The target is a bacterial DUF4258 domain-containing protein, or possibly one domain of it.

Target sequence: MKPIRLTKHARGYFERRGFTVDEVETAIRSETWQSAEKGRLECAREYEFGRDWNGCRYAWKKVNPIFVEEETEIVVITVYTFYY

Starting antibody Fv, numbered sequentially along each chain: VH: DVQLQESGPSLVKPSQTLSLTCSVTGDSILNRAWSWIRKFPGNRLEYMGFVYFQGFAYYNPSLKSRISITRDTSKNQYYLDLNSVTTEDTATYYCANGTVEYWGQGTLVTVSA VL: DIVLTQSPATLSVTPGNSVSLSCRASQSVKNILHWYQQKSHESPRLLIKYASMLMSGIPSRFSGSGSGTDFTLSINSVETEDFGMYFCQQGDKTPYTFGGGTKLEIK

In silico complex, binder last:
């Protein structure tokens, strides 16, 4: 399988958006890929959360990487997160 | 390459708190979830819980009232505190990342009077 | 909790023969099932992640298959260095859990 690399841009969001390298990898390795804008790919995975985030309690967190598949690697351009 | 090293006491008395430190090198602790796993005599493994960014943690329900996993980002370390230990908590304790790809070398902790 | 049942508990094999180790989950874990080897006096070593992804540095005689609830670790032509404990672990739903292990020993 191709290695996964997060860009410097994507890595800048770990704390602000609340995802880890491991969560991104698990999503890409275990969830169905779909087309995203600008010829990119995406997938998403829900994680149990059960915590406060920015003053509100949420049961779930969804981690949504946006990536491209290159010849020798998968490059994660950015990651979105959703709490609900 | 990520490397993990456990440190702490090897002997703890019943009713006391078991406290261990994991030192992480080769990656920032902010990038991953970090876990504690223990192996009992008899080769049974238990995933105890993990901590990640902003100090959020998940605990195995079997340990929820007794366990705390915390971190210090300035030292690139995370910690296990297990309260009110009994001889049944005797095990080899491992630090690992949340998806259990990297393991520390393990530290045997014996709970005995 | 998701229970992982590994079978057999002990597997005796003559070096050179091939073996298969089973891990069955009490409910689907998708492909989020990982295999570890632990030799005496060592930490566990990740062999295979996501059911079938062979880790770098692991001999190609190791392979994994399965998804959902039924998973298999196969070792083609067992070597003497392969004897030890093998564990499966699910990472799909908290609390994450390990199987009870299979001991691979020389026949």
């Amino acid at each position: 399988m191709k290695p996964i690399r997060l860009t410097k841009h994507a890595r800048g969001y770990f704390e602000r958006r609340g995802f880890t390298v491991d969560e991104v990898e698990t999503a890409i390795r275990s969830e169905t890929w779909q087309s995203a804008e600008k010829g990119r790919l995406e997938c998403a995975r829900e994680y149990e959360f059960g915590r406060d985030w920015n003053g509100c309690r949420y049961a779930w967190k969804k981690v949504n990487p946006i990536f491209v598949e290159e010849e020798t690697e998968i490059v994660v351009i950015t990651v979105y997160t959703f709490y609900y | 390459d990520v490397q993990l090293q456990e440190s702490g006491p090897s002997l703890v008395k019943p009713s006391q708190t078991l406290s261990l430190t994991c030192s992480v090198t080769g990656d920032s602790i902010l990038n991953r979830a970090w876990s504690w796993i223990r192996k009992f005599p008899g080769n049974r493994l238990e995933y105890m819980g993990f901590v990640y960014f902003q100090g959020f943690a998940y605990y195995n329900p079997s340990l929820k009232s007794r366990i705390s996993i915390t971190r210090d980002t300035s030292k690139n370390q995370y910690y296990l505190d297990l309260n009110s230990v009994t001889t049944e908590d005797t095990a080899t304790y491992y630090c690992a990342n949340g998806t259990v790809e990297y393991w520390g070398q393990g530290t045997l902790v014996t709970v005995s009077a | 909790d998701i229970v992982l049942t590994q079978s057999p508990a002990t597997l005796s094999v003559t070096p050179g023969n091939s073996v298969s180790l089973s891990c069955r989950a009490s409910q689907s874990v998708k492909n989020i099932l990982h295999w570890y080897q632990q030799k005496s006096h060592e930490s566990p070593r990740l062999l295979i992640k996501y059911a079938s992804m062979l880790m770098s540095g692991i001999p190609s005689r190791f392979s994994g298959s399965g998804s959902g609830t039924d998973f298999t670790l196969s070792i083609n032509s067992v070597e003497t260095e392969d004897f030890g404990m093998y564990f499966c672990q699910q990472g799909d739903k908290t609390p994450y859990t390990f199987g009870g292990g299979t001991k691979l020993e020389i026949k």

All structures and binding effects described here were computed rather than measured.

The first variant, heavy-chain L30A + light-chain Y50I, was a large predicted setback. Light-chain Y50 had lain against target E25, T26 and R29 and hydrogen-bonded to T26, whereas isoleucine retained only the R29 contact. Heavy-chain L30 had merely grazed target F14, so the lost tyrosine was the likelier cause. The starting design remained the baseline.

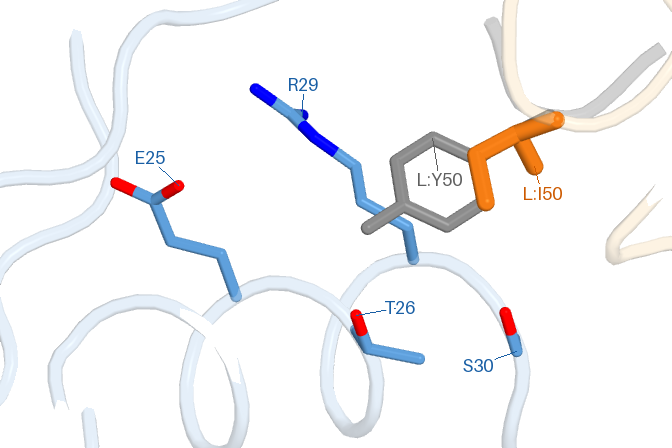
Light-chain Y50I near target E25, T26, R29 and S30, with the old side chain gray, the new one orange and target residues blue. The close-ups each come from a single predicted structure, whose polar contacts are dashed; the text goes by what most predictions agree on, which may be fewer bonds.

The modeled complex suggested that heavy-chain L30I + A33M tightened binding. Alanine had scarcely reached the target, but the long, flexible methionine settled against target T20, D22 and E23, and its backbone hydrogen-bonded to D22. Heavy-chain I30 made no steady contact, which pointed to methionine without isolating its effect. The pair became the baseline.

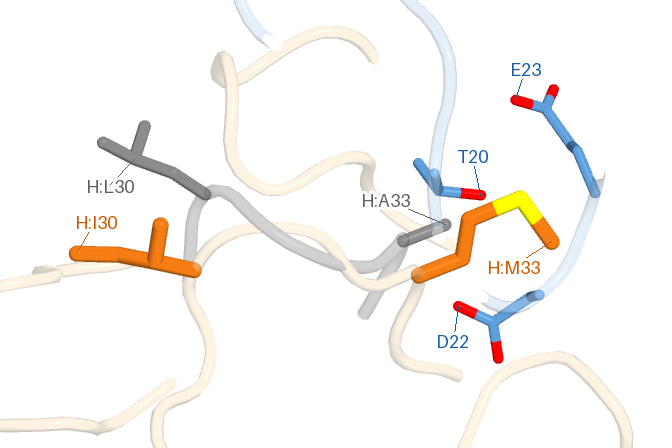
Heavy-chain L30I + A33M with target T20, D22 and E23.

With heavy-chain G98L, the predicted interaction was undermined. Leucine rested against target D22, which glycine had only brushed, but neighboring heavy-chain T99 lost its own contact there. The bulk may have crowded this CDR-H3 turn, and glycine was kept.

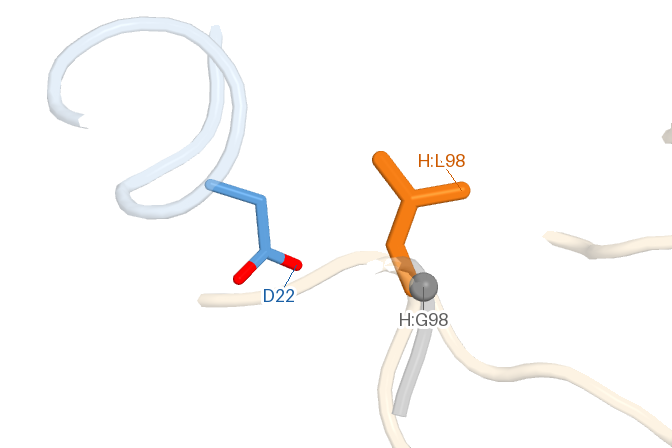
Heavy-chain G98L beside target D22.

Next came heavy-chain N31V + light-chain N31Y, and predicted binding worsened. Valine preserved the contact with target F14 and the backbone hydrogen bond to target V21, adding some packing on V21. The light-chain tyrosine, however, lost asparagine's hydrogen bond to the target R29 backbone and its contact with target S30. That loss probably mattered more, and neither mutation was retained.

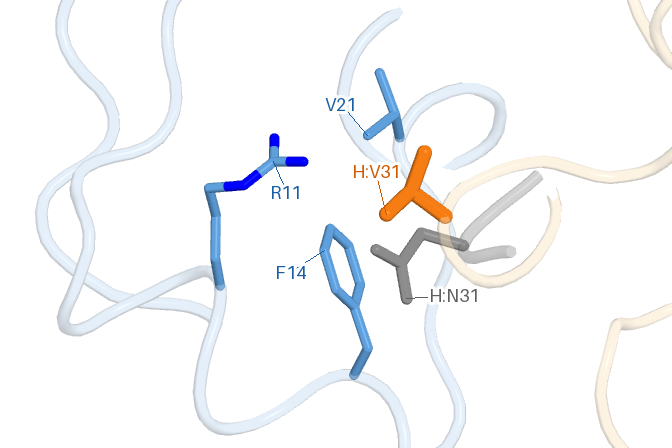
Heavy-chain N31V near target R11, F14 and V21.

With heavy-chain N31S + T99I, predicted binding went up. Serine kept the F14 contact and the V21 bond, which needs no particular side chain. Isoleucine packed against target D22, as threonine had, and added a backbone hydrogen bond to it, although heavy-chain M33 lost its own. Heavy-chain D27 also gained a salt bridge to target R11, while heavy-chain I30 and F56 reached target F14 and F49, respectively. The benefit could not be assigned to either mutation, and both entered the baseline.

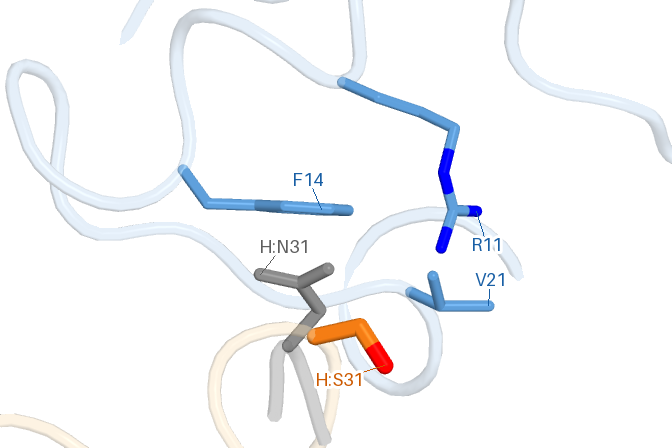
Heavy-chain N31S near target R11, F14 and V21.

As for heavy-chain I99T + light-chain Y50G, the antibody was predicted to bind far worse than the baseline. Threonine preserved both interactions with target D22. Glycine, lacking a side chain, gave up everything the tyrosine had done on the target helix at E25, T26 and R29, which probably explained most of the decline.

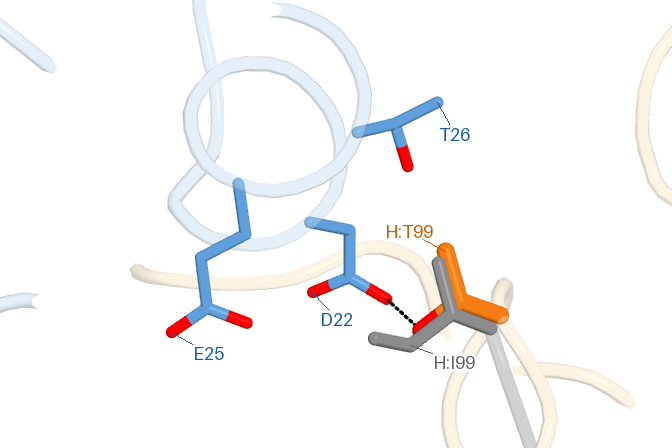
Heavy-chain I99T near target D22, E25 and T26.

Heavy-chain I30Y + light-chain N31Y amounted to a predicted setback. The larger heavy-chain residue only skimmed target F14 and E15, where isoleucine had packed against F14. Light-chain Y31 again lost the contacts with target R29 and S30. Each mutation thus gave something up, and both were dropped.

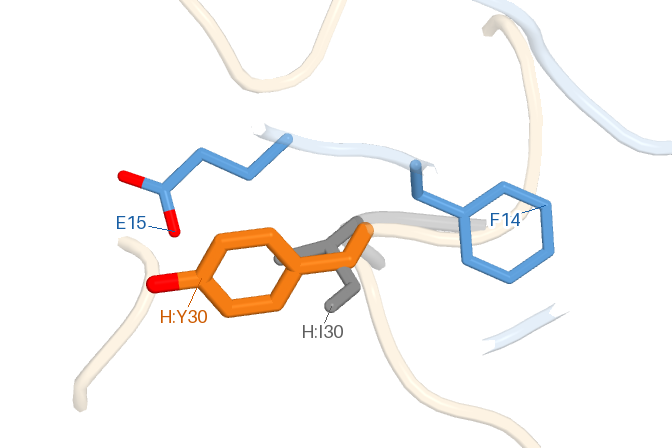
Heavy-chain I30Y beside target F14 and E15.

The model suggested that heavy-chain F53M + light-chain Y50D greatly loosened binding. Phenylalanine had contacted target F14 and E15, while methionine lay against target G18, F49, W53 and K61. Aspartate only grazed target R29 and S30, its negative charge apparently no substitute for tyrosine's broad ring. Another large decline accompanying the loss of light-chain Y50 implicated that position, and the baseline stood.

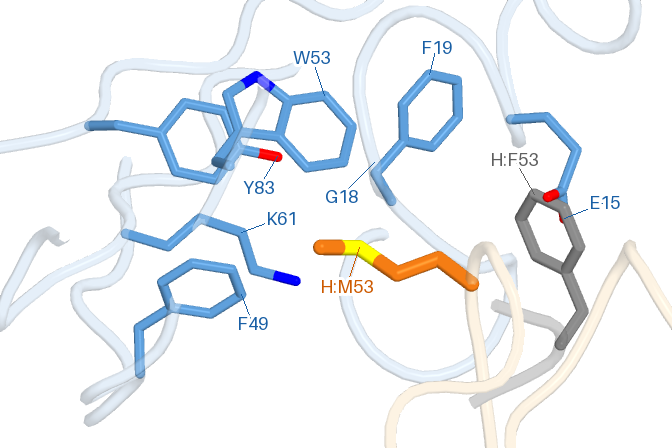
Heavy-chain F53M among target E15, G18, F49, W53 and K61.

Heavy-chain Q54R reinforced the predicted interaction. Glutamine had made only glancing contact with target E15, G18 and W53. Arginine packed on W53 and hydrogen-bonded to the E15 backbone, while its own backbone also bonded to E15. Its length and flat guanidinium group plausibly suited a site offering both an aromatic ring and a backbone carbonyl. Although heavy-chain R32 lost a salt bridge to target D22, this variant became the baseline.

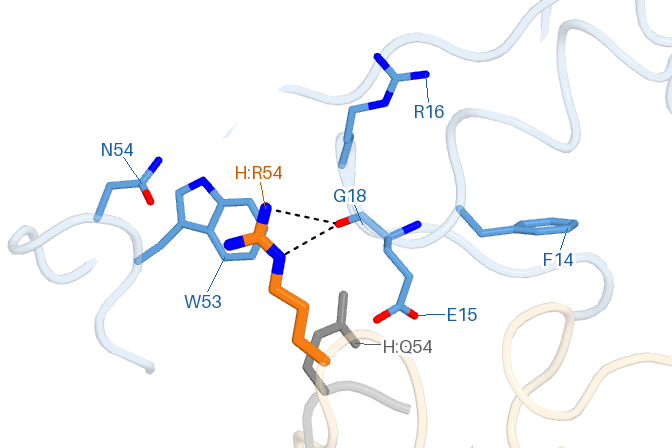
Heavy-chain Q54R near target E15, G18 and W53.

Heavy-chain R54N followed, and predicted binding worsened. The shorter asparagine lost both bonds to target E15 and hardly reached target W53. Neighboring heavy-chain F53, which in the baseline lay against target F49, W53 and K61, lost those contacts too. New polar contacts elsewhere apparently did not compensate, so arginine stayed.

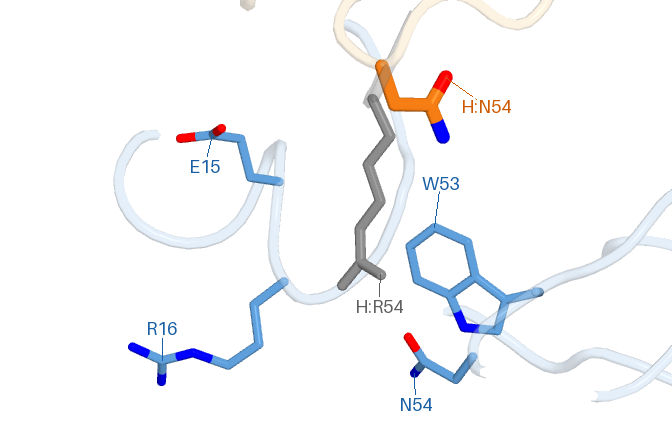
Heavy-chain R54N near target E15, R16, W53 and N54.

With heavy-chain R54Q + G98E, predicted binding went down. Glutamine still touched target W53 but made neither bond to target E15. Glutamate kept glycine's backbone hydrogen bond to target D22 while placing a negative charge beside that aspartate. Both changes were plausible liabilities, and neither was carried forward.

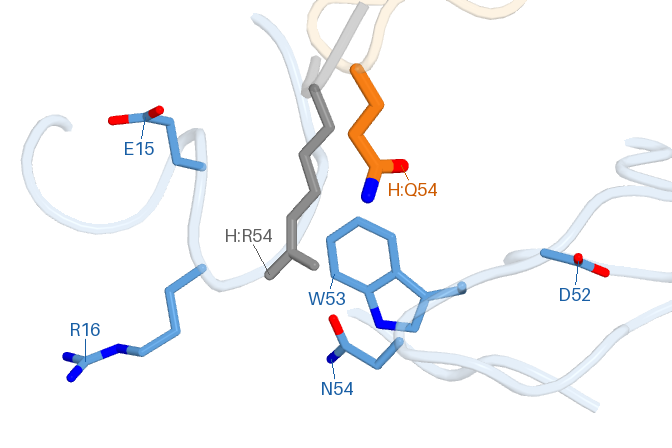
Heavy-chain R54Q near target E15, R16, D52 and W53.

As for heavy-chain F53Y + Y58F, the antibody was predicted to bind about as well as before. Tyrosine at 53 kept the existing packing, extended it to target E15 and F19, and hydrogen-bonded to target K61. Position 58 lost only a faint contact with target R51. The contacts did not explain the lack of a gain, and the baseline was unchanged.

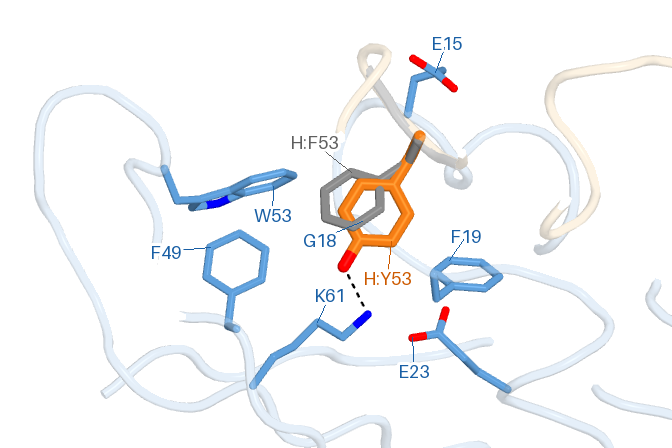
Heavy-chain F53Y among target E15, G18, F19, F49, W53 and K61.

Light-chain T94V was a neutral change in the prediction and was not adopted. Threonine and the similarly shaped valine both just brushed target E48, suggesting that the hydroxyl contributed little in this baseline.

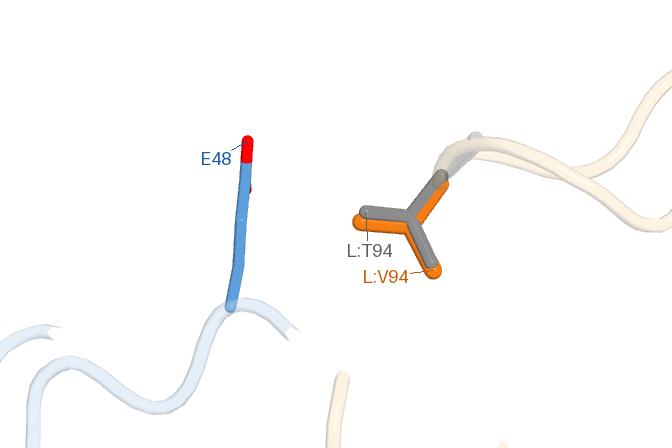
Light-chain T94V beside target E48.

The modeled complex indicated that heavy-chain R54G + I99L loosened binding. Glycine kept its backbone bond to target E15 but lost arginine's other bond and the packing on target W53. Leucine, branched differently from isoleucine, lost the bond to target D22 and made only light contact with D22 and T26. Either loss could have contributed, and the baseline stood.

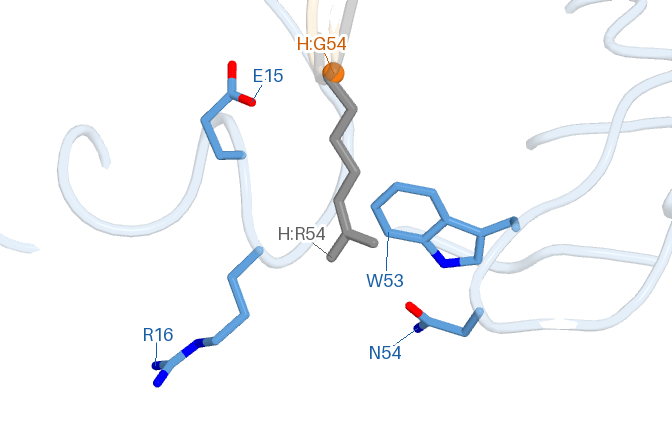
Heavy-chain R54G near target E15, R16, W53 and N54.

Light-chain D92E left the predicted interaction undisturbed. Both acids formed a salt bridge and a backbone hydrogen bond with target R45, whose flexible side chain presumably accommodated the extra methylene. Aspartate was kept.

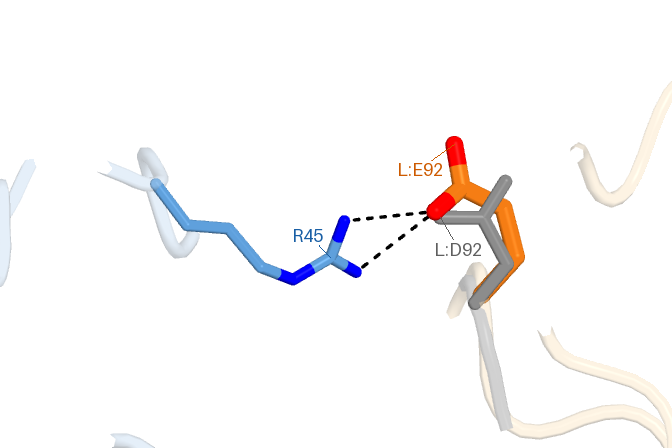
Light-chain D92E beside target R45.

Heavy-chain D27N + I30F came next, and predicted binding worsened. Neutral asparagine lost the salt bridge to target R11. Phenylalanine contacted target F14 and E15 just as isoleucine had, but heavy-chain F53 slipped away from target F49 and K61. The missing charge, the added bulk or both may have been responsible, and the pair was discarded.

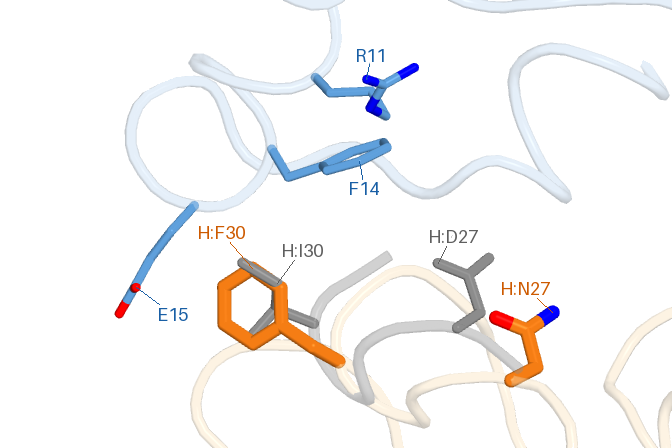
Heavy-chain D27N + I30F near target R11, F14 and E15.

With light-chain N31R + I32Y, predicted binding fell sharply from the baseline. Tyrosine kept isoleucine's packing on target T26 and S30 and added hydrogen bonds to target S30, E31 and R45. Arginine, however, lost asparagine's contacts with target R29 and S30. Two salt bridges also disappeared, from light-chain K30 to target E31 and from light-chain K49 to target E25. The larger residues may have disturbed the surrounding fit by more than the new bonds could repay.

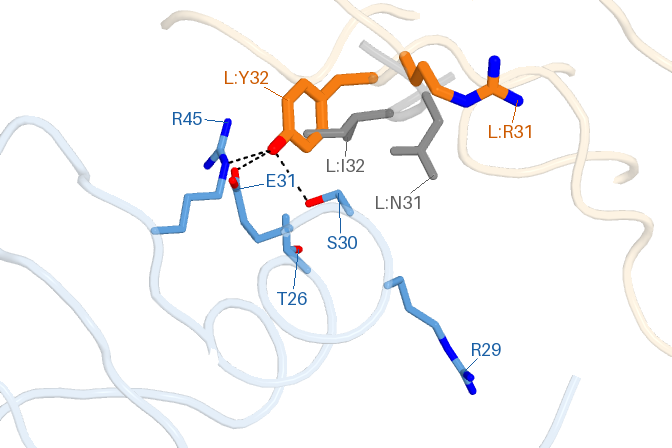
Light-chain N31R + I32Y near target T26, R29, S30, E31 and R45.

The best design was therefore the baseline established by Q54R. It carried heavy-chain L30I + N31S + A33M + Q54R + T99I with the original light chain. It was predicted to bind far better than the start, and its interface was modeled with confidence.

Final sequence: VH: DVQLQESGPSLVKPSQTLSLTCSVTGDSIISRMWSWIRKFPGNRLEYMGFVYFRGFAYYNPSLKSRISITRDTSKNQYYLDLNSVTTEDTATYYCANGIVEYWGQGTLVTVSA VL: DIVLTQSPATLSVTPGNSVSLSCRASQSVKNILHWYQQKSHESPRLLIKYASMLMSGIPSRFSGSGSGTDFTLSINSVETEDFGMYFCQQGDKTPYTFGGGTKLEIK

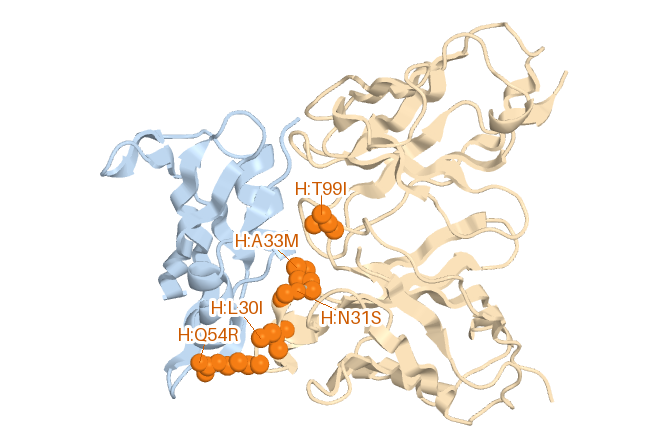
The whole final complex, with the target pale blue, the antibody pale orange and side chains that differ from the start as orange spheres.

Against this target, the predictions favor a heavy chain that surrounds target D22 with packing and hydrogen bonds, using methionine at 33, asparagine at 97, glycine at 98 and isoleucine at 99. They favor compact isoleucine and serine at heavy-chain 30 and 31 against target F14, and an acid at 27 facing target R11, although these were only changed in pairs. Around target F49 and W53, they favor aromatics at heavy-chain 53 and 56. The clearest isolated preference is for arginine at heavy-chain 54, spanning target E15 and W53.

On the light chain, the predictions favor tyrosine at 50 against target E25, T26 and R29, asparagine at 31 by the target R29 backbone, and either acid at 92 opposite target R45. Light-chain 94 accepts threonine or valine. They disfavor shortening heavy-chain R54 or adding bulk at heavy-chain 98. On the evidence of paired mutations, they also disfavor an acid next to target D22, aromatics at heavy-chain 30, large residues at light-chain 31 and, most strongly, the loss of light-chain Y50.